# A minibinder against a bacterial DUF2442 domain

The surface covered by the binder lay on a bacterial DUF2442 domain-containing protein. It spanned short strands, neighboring loops and stretches of helix, mixing acidic side chains and arginines with glycines and a few hydrophobic residues.

Target sequence: MTSSPIDLSFVRAKEVRFSDETLVVELADGRILTVPIQWYPRLAYATPTERAGWQLIGRGEGISWPDLDEDLSVEGLLVGRRSGEIP

Starting binder, 94 residues: SREEMMKFIEKEVEELVKAYPEDEREQGKEIALEVFRELLEQGFTEEDDADEFVWIRAKEKVIERGYSPLMVAMVIIVGFRVLRALFKKFGLLQ

Structure prediction before any mutation:
Amino acid sequence: MTSSPIDLSFVRAKEVRFSDETLVVELADGRILTVPIQWYPRLAYATPTERAGWQLIGRGEGISWPDLDEDLSVEGLLVGRRSGEIP
Amino acid sequence: SREEMMKFIEKEVEELVKAYPEDEREQGKEIALEVFRELLEQGFTEEDDADEFVWIRAKEKVIERGYSPLMVAMVIIVGFRVLRALFKKFGLLQ
């Protein structure tokens, strides 16, 4: 999206995977971000089908799992924000 | 009405910010409410256009104020969830 009124340089996701208790987010610029899945209990306890149901929001600046009612932002992942539901 | 929608938005924002660190809640709430007030003034009728407006305006305000990247993360997610609820509540979701 290059026609936005303000050119905000935020990193965007393009794909999400799960591997070895890890949330893996492939970024549009080629980098790969990994975080422990336990940071997000709803994802950690989800079935493989529920985990696969992700969709991009904000043109890749966020990731939503509608079936889990869980939404993450790429910026939040980069700065280490964890779920507020962690005990 | 616009007043009714804004009241609904305030309730939703107040509830959603509770999932975030207490020291960021008031700032995040302030930005979210400003963005949605502006959204209602624009009169968007398409969900995708409204979503883009909310997302861009929230980031602009966080950057303009020099708030932390954590604030950006909060406001984007809160804004997305409030927008989805708003369209569902007032029959604009489709």

All structures and binding effects described here were computed, and however plausible they seem, none was measured. In each round, a script mutated the template, meaning the best design so far. Mutations always refer to the binder, and target residues are identified as such.

## The binder's third and fourth helices

Round 1 introduced p.Tyr20Met, p.Asp51Gln, p.Lys59Met and p.Ala73Val, and predicted affinity decreased. Neither the starting design nor this variant could be placed reliably on the target, so there were no trustworthy contacts to explain the difference. The starting design remained the template.

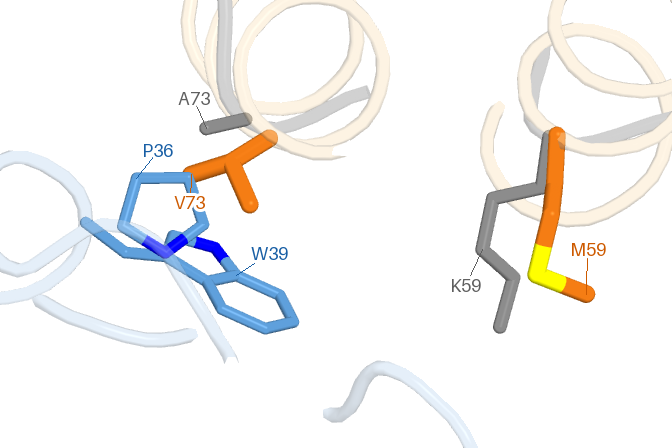
Binder p.Lys59Met and p.Ala73Val near target Pro36 and Trp39, with the old binder laid onto the new pose (old side chains gray, new ones orange, target residues blue). The close-ups each come from a single predicted structure, whose polar contacts are dashed; only those that persist from model to model count as bonds in the text.

Round 2 combined p.Pro69Glu, p.Ile76Ala and p.Phe80Leu, which were computed to be unfavorable. All lay in the fourth helix, and the latter two reduced its hydrophobic bulk. The binding mode was still uncertain, leaving the cause unknown.

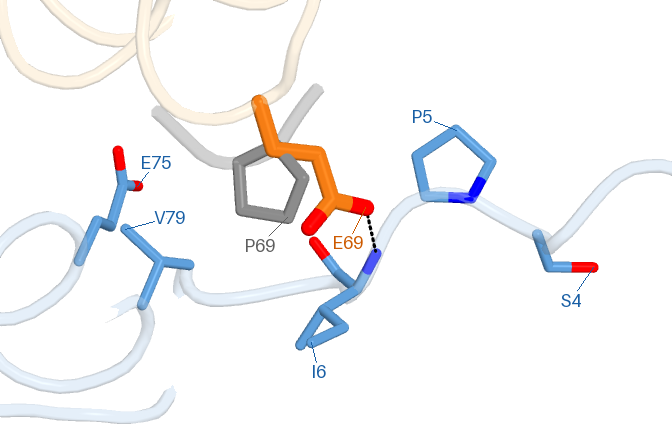
Binder p.Pro69Glu with target Pro5, Ile6, Glu75 and Val79.

In round 3, p.Trp55His, p.Pro69Leu, p.Val72Trp and p.Phe80Leu were predicted to impair binding. This set took a large aromatic group from the third helix and added one to the fourth. Again, no dependable complex emerged to interpret.

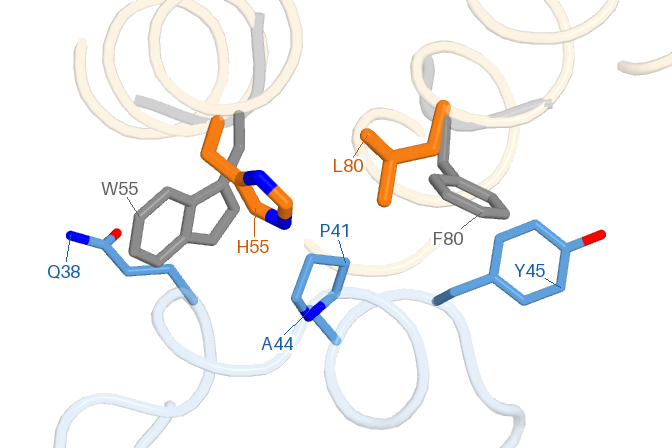
Binder p.Trp55His and p.Phe80Leu near target Gln38, Pro41 and Tyr45, with the old binder laid onto the new pose.

With p.Trp55Ala and p.Ile77Val in round 4, predicted affinity increased greatly. A well-defined complex appeared, in which binder Ala55, in the third helix, rested against target Glu61, and binder Val77, in the fourth, met target Leu72. Both side chains had shrunk, which may have let the helices settle closer to the target's strands. Their separate contributions could not be resolved. This design became the template.

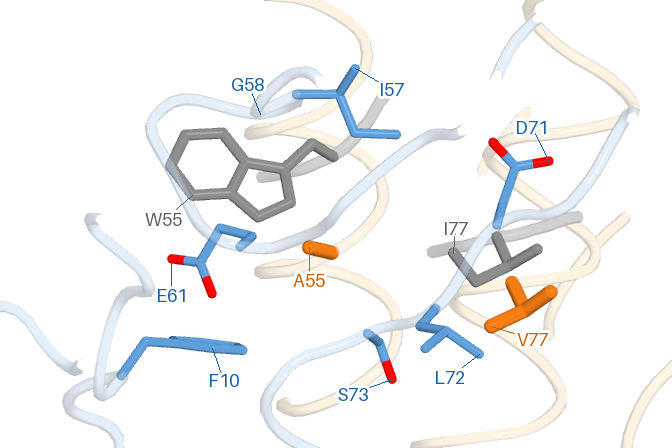
Binder p.Ile77Val and p.Trp55Ala with target Glu61, Asp71, Leu72 and Ser73.

## Around the target's arginines

Round 5 brought p.Ala19Asn, p.Asp48Asn, p.Glu52Ile and p.Ile56Lys, together predicted to be deleterious. Binder Asp48 had formed a salt bridge with target Arg59 and hydrogen bonds to the backbone of target Gly58 and Arg59, whereas Asn48 made no lasting contact. Binder Ile52 still lay against that loop but could not reproduce the glutamate's salt bridge to target Arg12. Binder Lys56 lost the isoleucine's contact with target Phe10, and binder Asn19 only grazed target Gly84. Removing acids and adding a lysine probably suited this basic patch poorly.

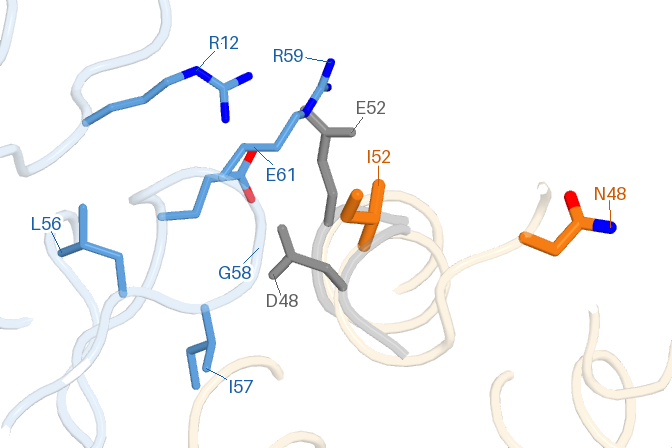
Binder p.Glu52Ile and p.Asp48Asn with target Arg12, Gly58, Arg59 and Glu61.

The round 6 pair, p.Asp48Tyr and p.Leu70Gln, was predicted to be roughly neutral. Binder Tyr48 let go of the target's Gly58–Arg59 loop, and binder Asp49 lost its salt bridge to target Arg59. In the fourth helix, binder Gln70 replaced the leucine's packing with hydrogen bonds to target Arg81 and the backbone of target Val79. Either a gain offset a loss, or neither site mattered much. The round 4 template stayed.

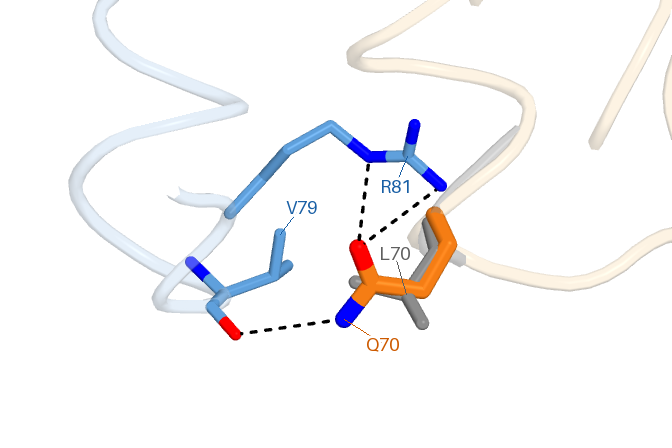
Binder p.Leu70Gln with target Val79 and Arg81.

Round 7 tried p.Tyr20Gln, p.Asp48Ser, p.Lys59Asp and p.Ala73Ile, and predicted affinity decreased sharply. The variant had no reliable placement. In the template, binder Lys59 had paired with target Glu75, lain against target Phe10 and hydrogen-bonded to the backbone of target Ser9, so an aspartate there may have been repelled by the glutamate. However, binder Tyr20 and Ala73 had both touched target Arg81, and binder Asp48 was also gone, so no single cause stood out.

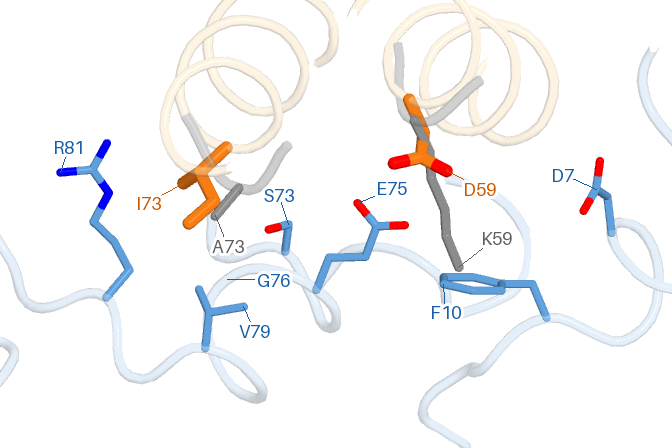
Binder p.Ala73Ile and p.Lys59Asp with target Phe10, Glu75 and Arg81.

In round 8, p.Tyr20Gln and p.Pro69Met were expected to hurt binding. Binder Gln20, in a loop, exchanged the tyrosine's packing on target Arg81 for a hydrogen bond. Binder Met69 remained as marginal as the proline, brushing target Glu75 and Val79. Farther away, binder Arg84 lost its salt bridge to target Asp71, and binder Asp48 and Glu52 lost some contact with target Arg59. The new hydrogen bond apparently did not compensate.

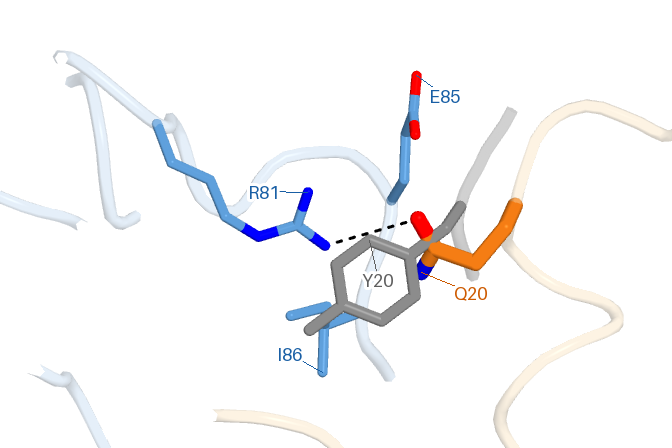
Binder p.Tyr20Gln with target Arg81, Glu85 and Ile86.

## The target's acidic strands and their flanks

Round 9's p.Glu46Leu, p.Ala55Tyr and p.Arg84Glu were computed to be strongly unfavorable. No convincing complex remained. Binder Glu46 had paired with target Arg59, which leucine could not do. Binder Arg84 had bonded to target Ser64 and Asp71, so glutamate there would have faced another acid. Tyrosine also restored bulk where binder Ala55 had fitted against target Glu61. Any of these could have disrupted docking.

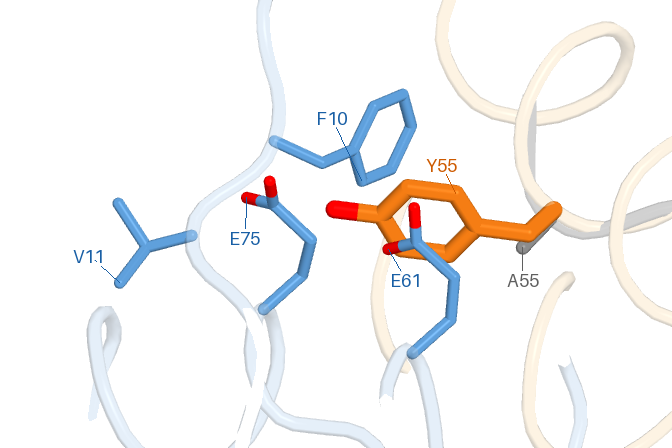
Binder p.Ala55Tyr near target Phe10, Glu61 and Glu75, with the variant laid onto the template's pose.

For p.Glu46Ala, p.Lys59Met, p.Leu70Ala and p.Arg84Ala, in round 10, the prediction was a large decrease in affinity. The binder's position again became uncertain. These mutations removed the charges that had paired with target Arg59, Glu75 and Asp71, and trimmed the leucine beside target Val79 and Arg81. No charge was reversed, suggesting that simply withdrawing several complementary groups was costly.

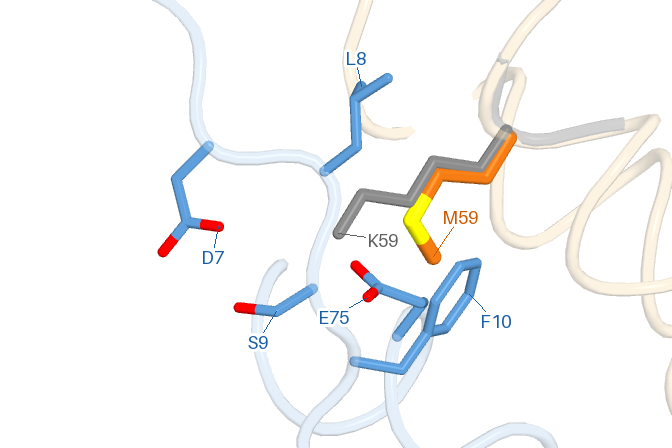
Binder p.Lys59Met near target Ser9, Phe10 and Glu75, with the variant laid onto the template's pose.

Round 11 made p.Asp48Gln, p.Ala55Arg, p.Phe80Tyr and p.Arg84Glu, which were predicted to impair binding severely. Without a trustworthy complex, only the template offered clues. Binder Phe80 had lain across target Ile57, Glu61 and Gly62, where an added hydroxyl might have been hard to accommodate. Arginine at binder position 55 could in principle have paired with target Glu61, but may have been too large. As in round 9, binder Glu84 set an acid against target Asp71.

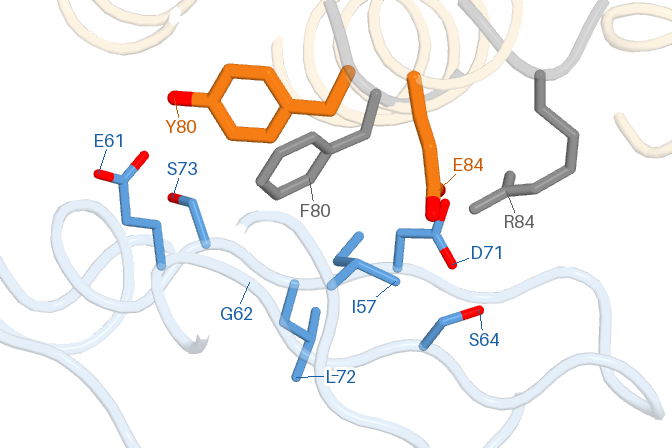
Binder p.Phe80Tyr and p.Arg84Glu with target Ile57, Glu61, Gly62, Ser64 and Asp71.

The round 12 mutations, p.Glu24Asn, p.Ile56Gln, p.Glu60Ala and p.Arg84Tyr, were expected to hurt considerably. Docking was once more unresolved. Binder Glu24, in the second helix, had formed a salt bridge with target Arg81, while binder Ile56 and Glu60 had touched target Phe10 and Leu8, respectively. Every replacement of binder Arg84 had now fared badly, consistent with a need for positive charge near target Asp71, although none was tested alone.

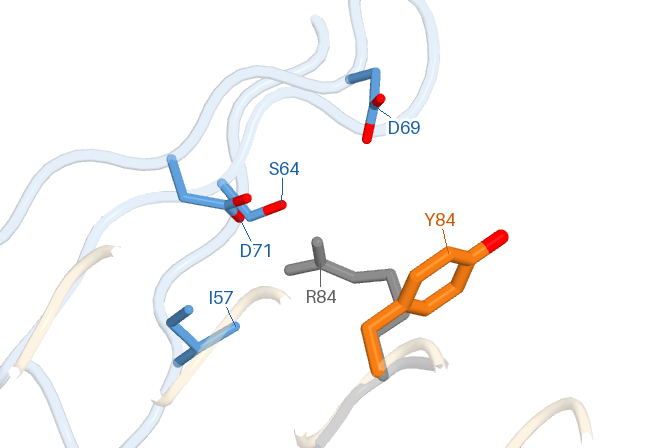
Binder p.Arg84Tyr near target Ser64, Asp69 and Asp71, with the variant laid onto the template's pose.

Round 13 applied p.Ala19Ser, p.Lys59Phe, p.Glu60Asp and p.Arg81Asn, a combination predicted to be highly deleterious. The model gave no dependable arrangement. Binder Arg81, in the fourth helix, had formed salt bridges with target Asp69, Glu70 and Asp71, which a short, neutral asparagine could not replace. Binder Phe59 likewise lacked the charge for target Glu75. These losses seemed likelier causes than the milder changes at binder positions 19 and 60.

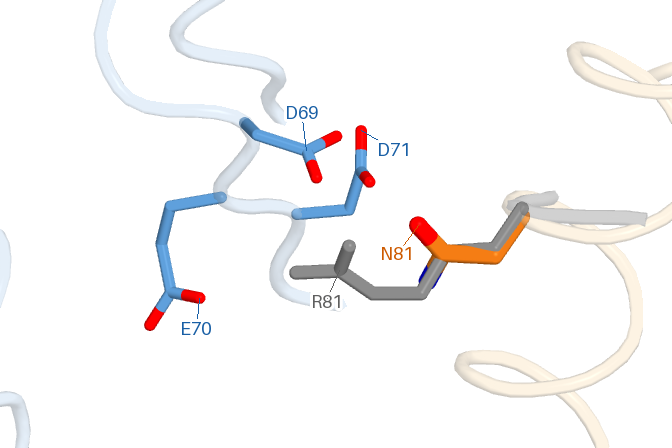
Binder p.Arg81Asn near target Asp69, Glu70 and Asp71, with the variant laid onto the template's pose.

## Charged contacts across the interface

In round 14, p.Tyr20Trp and p.Glu52Ala were computed to be unfavorable. Binder Ala52 still touched target Gly58 and Arg59 and no longer held a negative charge near target Glu61, but the salt bridge to target Arg12 was gone, as in round 5. Binder Trp20 failed to keep the tyrosine's contact with target Arg81, which also lost its salt bridge to binder Glu24 and its hydrogen bond to the backbone of binder Leu70. Loosening around either arginine could have explained the result.

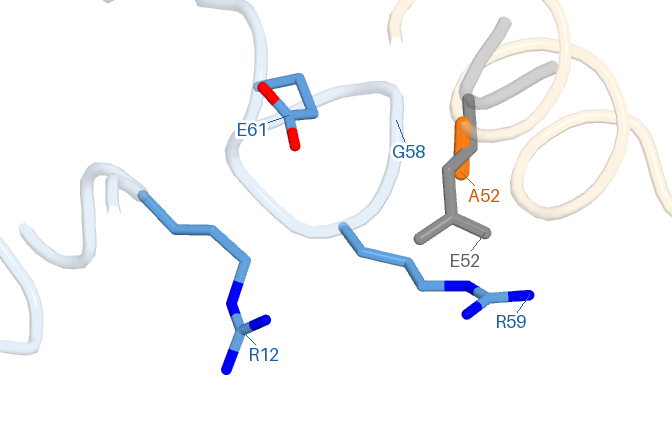
Binder p.Glu52Ala with target Arg12, Gly58, Arg59 and Glu61.

Round 15 introduced p.Glu46Asp, p.Arg81Lys and p.Leu92Ser, and predicted affinity increased. Binder Asp46 preserved the loop's salt bridge to target Arg59. Binder Lys81 engaged less of the acidic strand than arginine had, but kept the salt bridge to target Asp71 and the hydrogen bond to the backbone of target Asp69. It also avoided the arginine's close approach to target Arg42, perhaps easing repulsion. Binder position 92 made no persistent contact before or after. All three mutations passed into the new template.

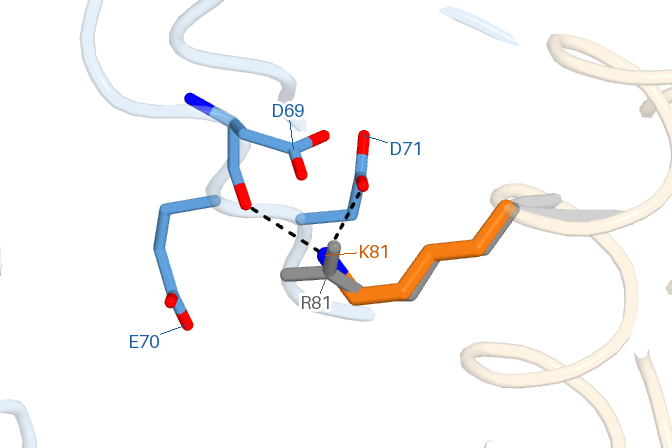
Binder p.Arg81Lys with target Asp69, Glu70 and Asp71.

Round 16 combined p.Phe36Met, p.Asp51Ala, p.Arg65Gln and p.Leu70Ser, which were predicted to improve binding. Binder Ala51 packed against target Ile57, a better match for that hydrophobic residue than the aspartate that had only skimmed it. Binder Ser70 gave up the leucine's packing but kept its backbone hydrogen bond to target Arg81 and added a side-chain bond. Binder positions 36 and 65 stayed clear of the target.

Nearby, binder Met74 gained contact with target Arg81 as binder Tyr20 lost it, and binder Lys59 switched its salt bridge from target Glu75 to Glu61. The benefit could not be assigned to one mutation, and all four were kept.

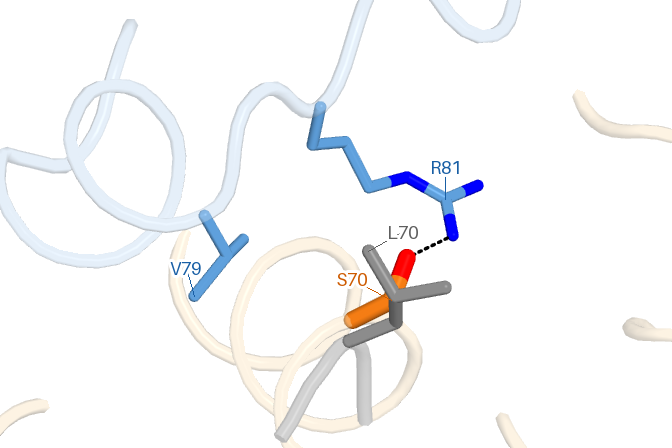
Binder p.Leu70Ser with target Val79 and Arg81.

## The assembled interface

The round 16 design was the best overall, with a confidently modelled interface and far better predicted binding than the start. It carried the mutations from rounds 4, 15 and 16.

Final binder: SREEMMKFIEKEVEELVKAYPEDEREQGKEIALEVMRELLEQGFTDEDDAAEFVAIRAKEKVIEQGYSPSMVAMVIVVGFKVLRALFKKFGSLQ

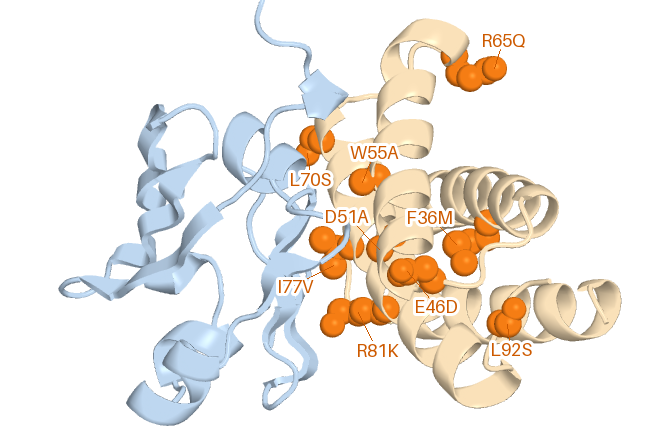
The whole final complex, with the target pale blue, the binder pale orange and side chains that differ from the start shown as orange spheres.

Because mutations always came in groups, the preference at any one position remained an inference. At the center, the predictions favored compact nonpolar side chains: binder Ala51 on target Ile57, Ala55 on target Glu61 and Val77 on target Asp71 and Leu72. Alongside them, binder Phe80 covered target Ile57, Glu61 and Gly62, and binder Ile76 met target Ser73 and Glu75.

Around this center, the predictions favored complementary charge. Binder Lys81 and Arg84 faced target Asp71, with the lysine also reaching target Asp69, and binder Lys59 faced target Glu61. Binder Asp46 and Asp49 paired with target Arg59, and binder Glu52 with target Arg12. Binder Asp48 held the target's Gly58–Arg59 backbone, though it appeared more replaceable. Target Arg81 was served by an acid at binder position 24 and a small hydrogen-bonding residue at position 70.

The predictions argued against bulk at binder position 55, against removing the acid at 46 or 52, and above all against neutralizing or reversing the positive charges at 59, 81 and 84.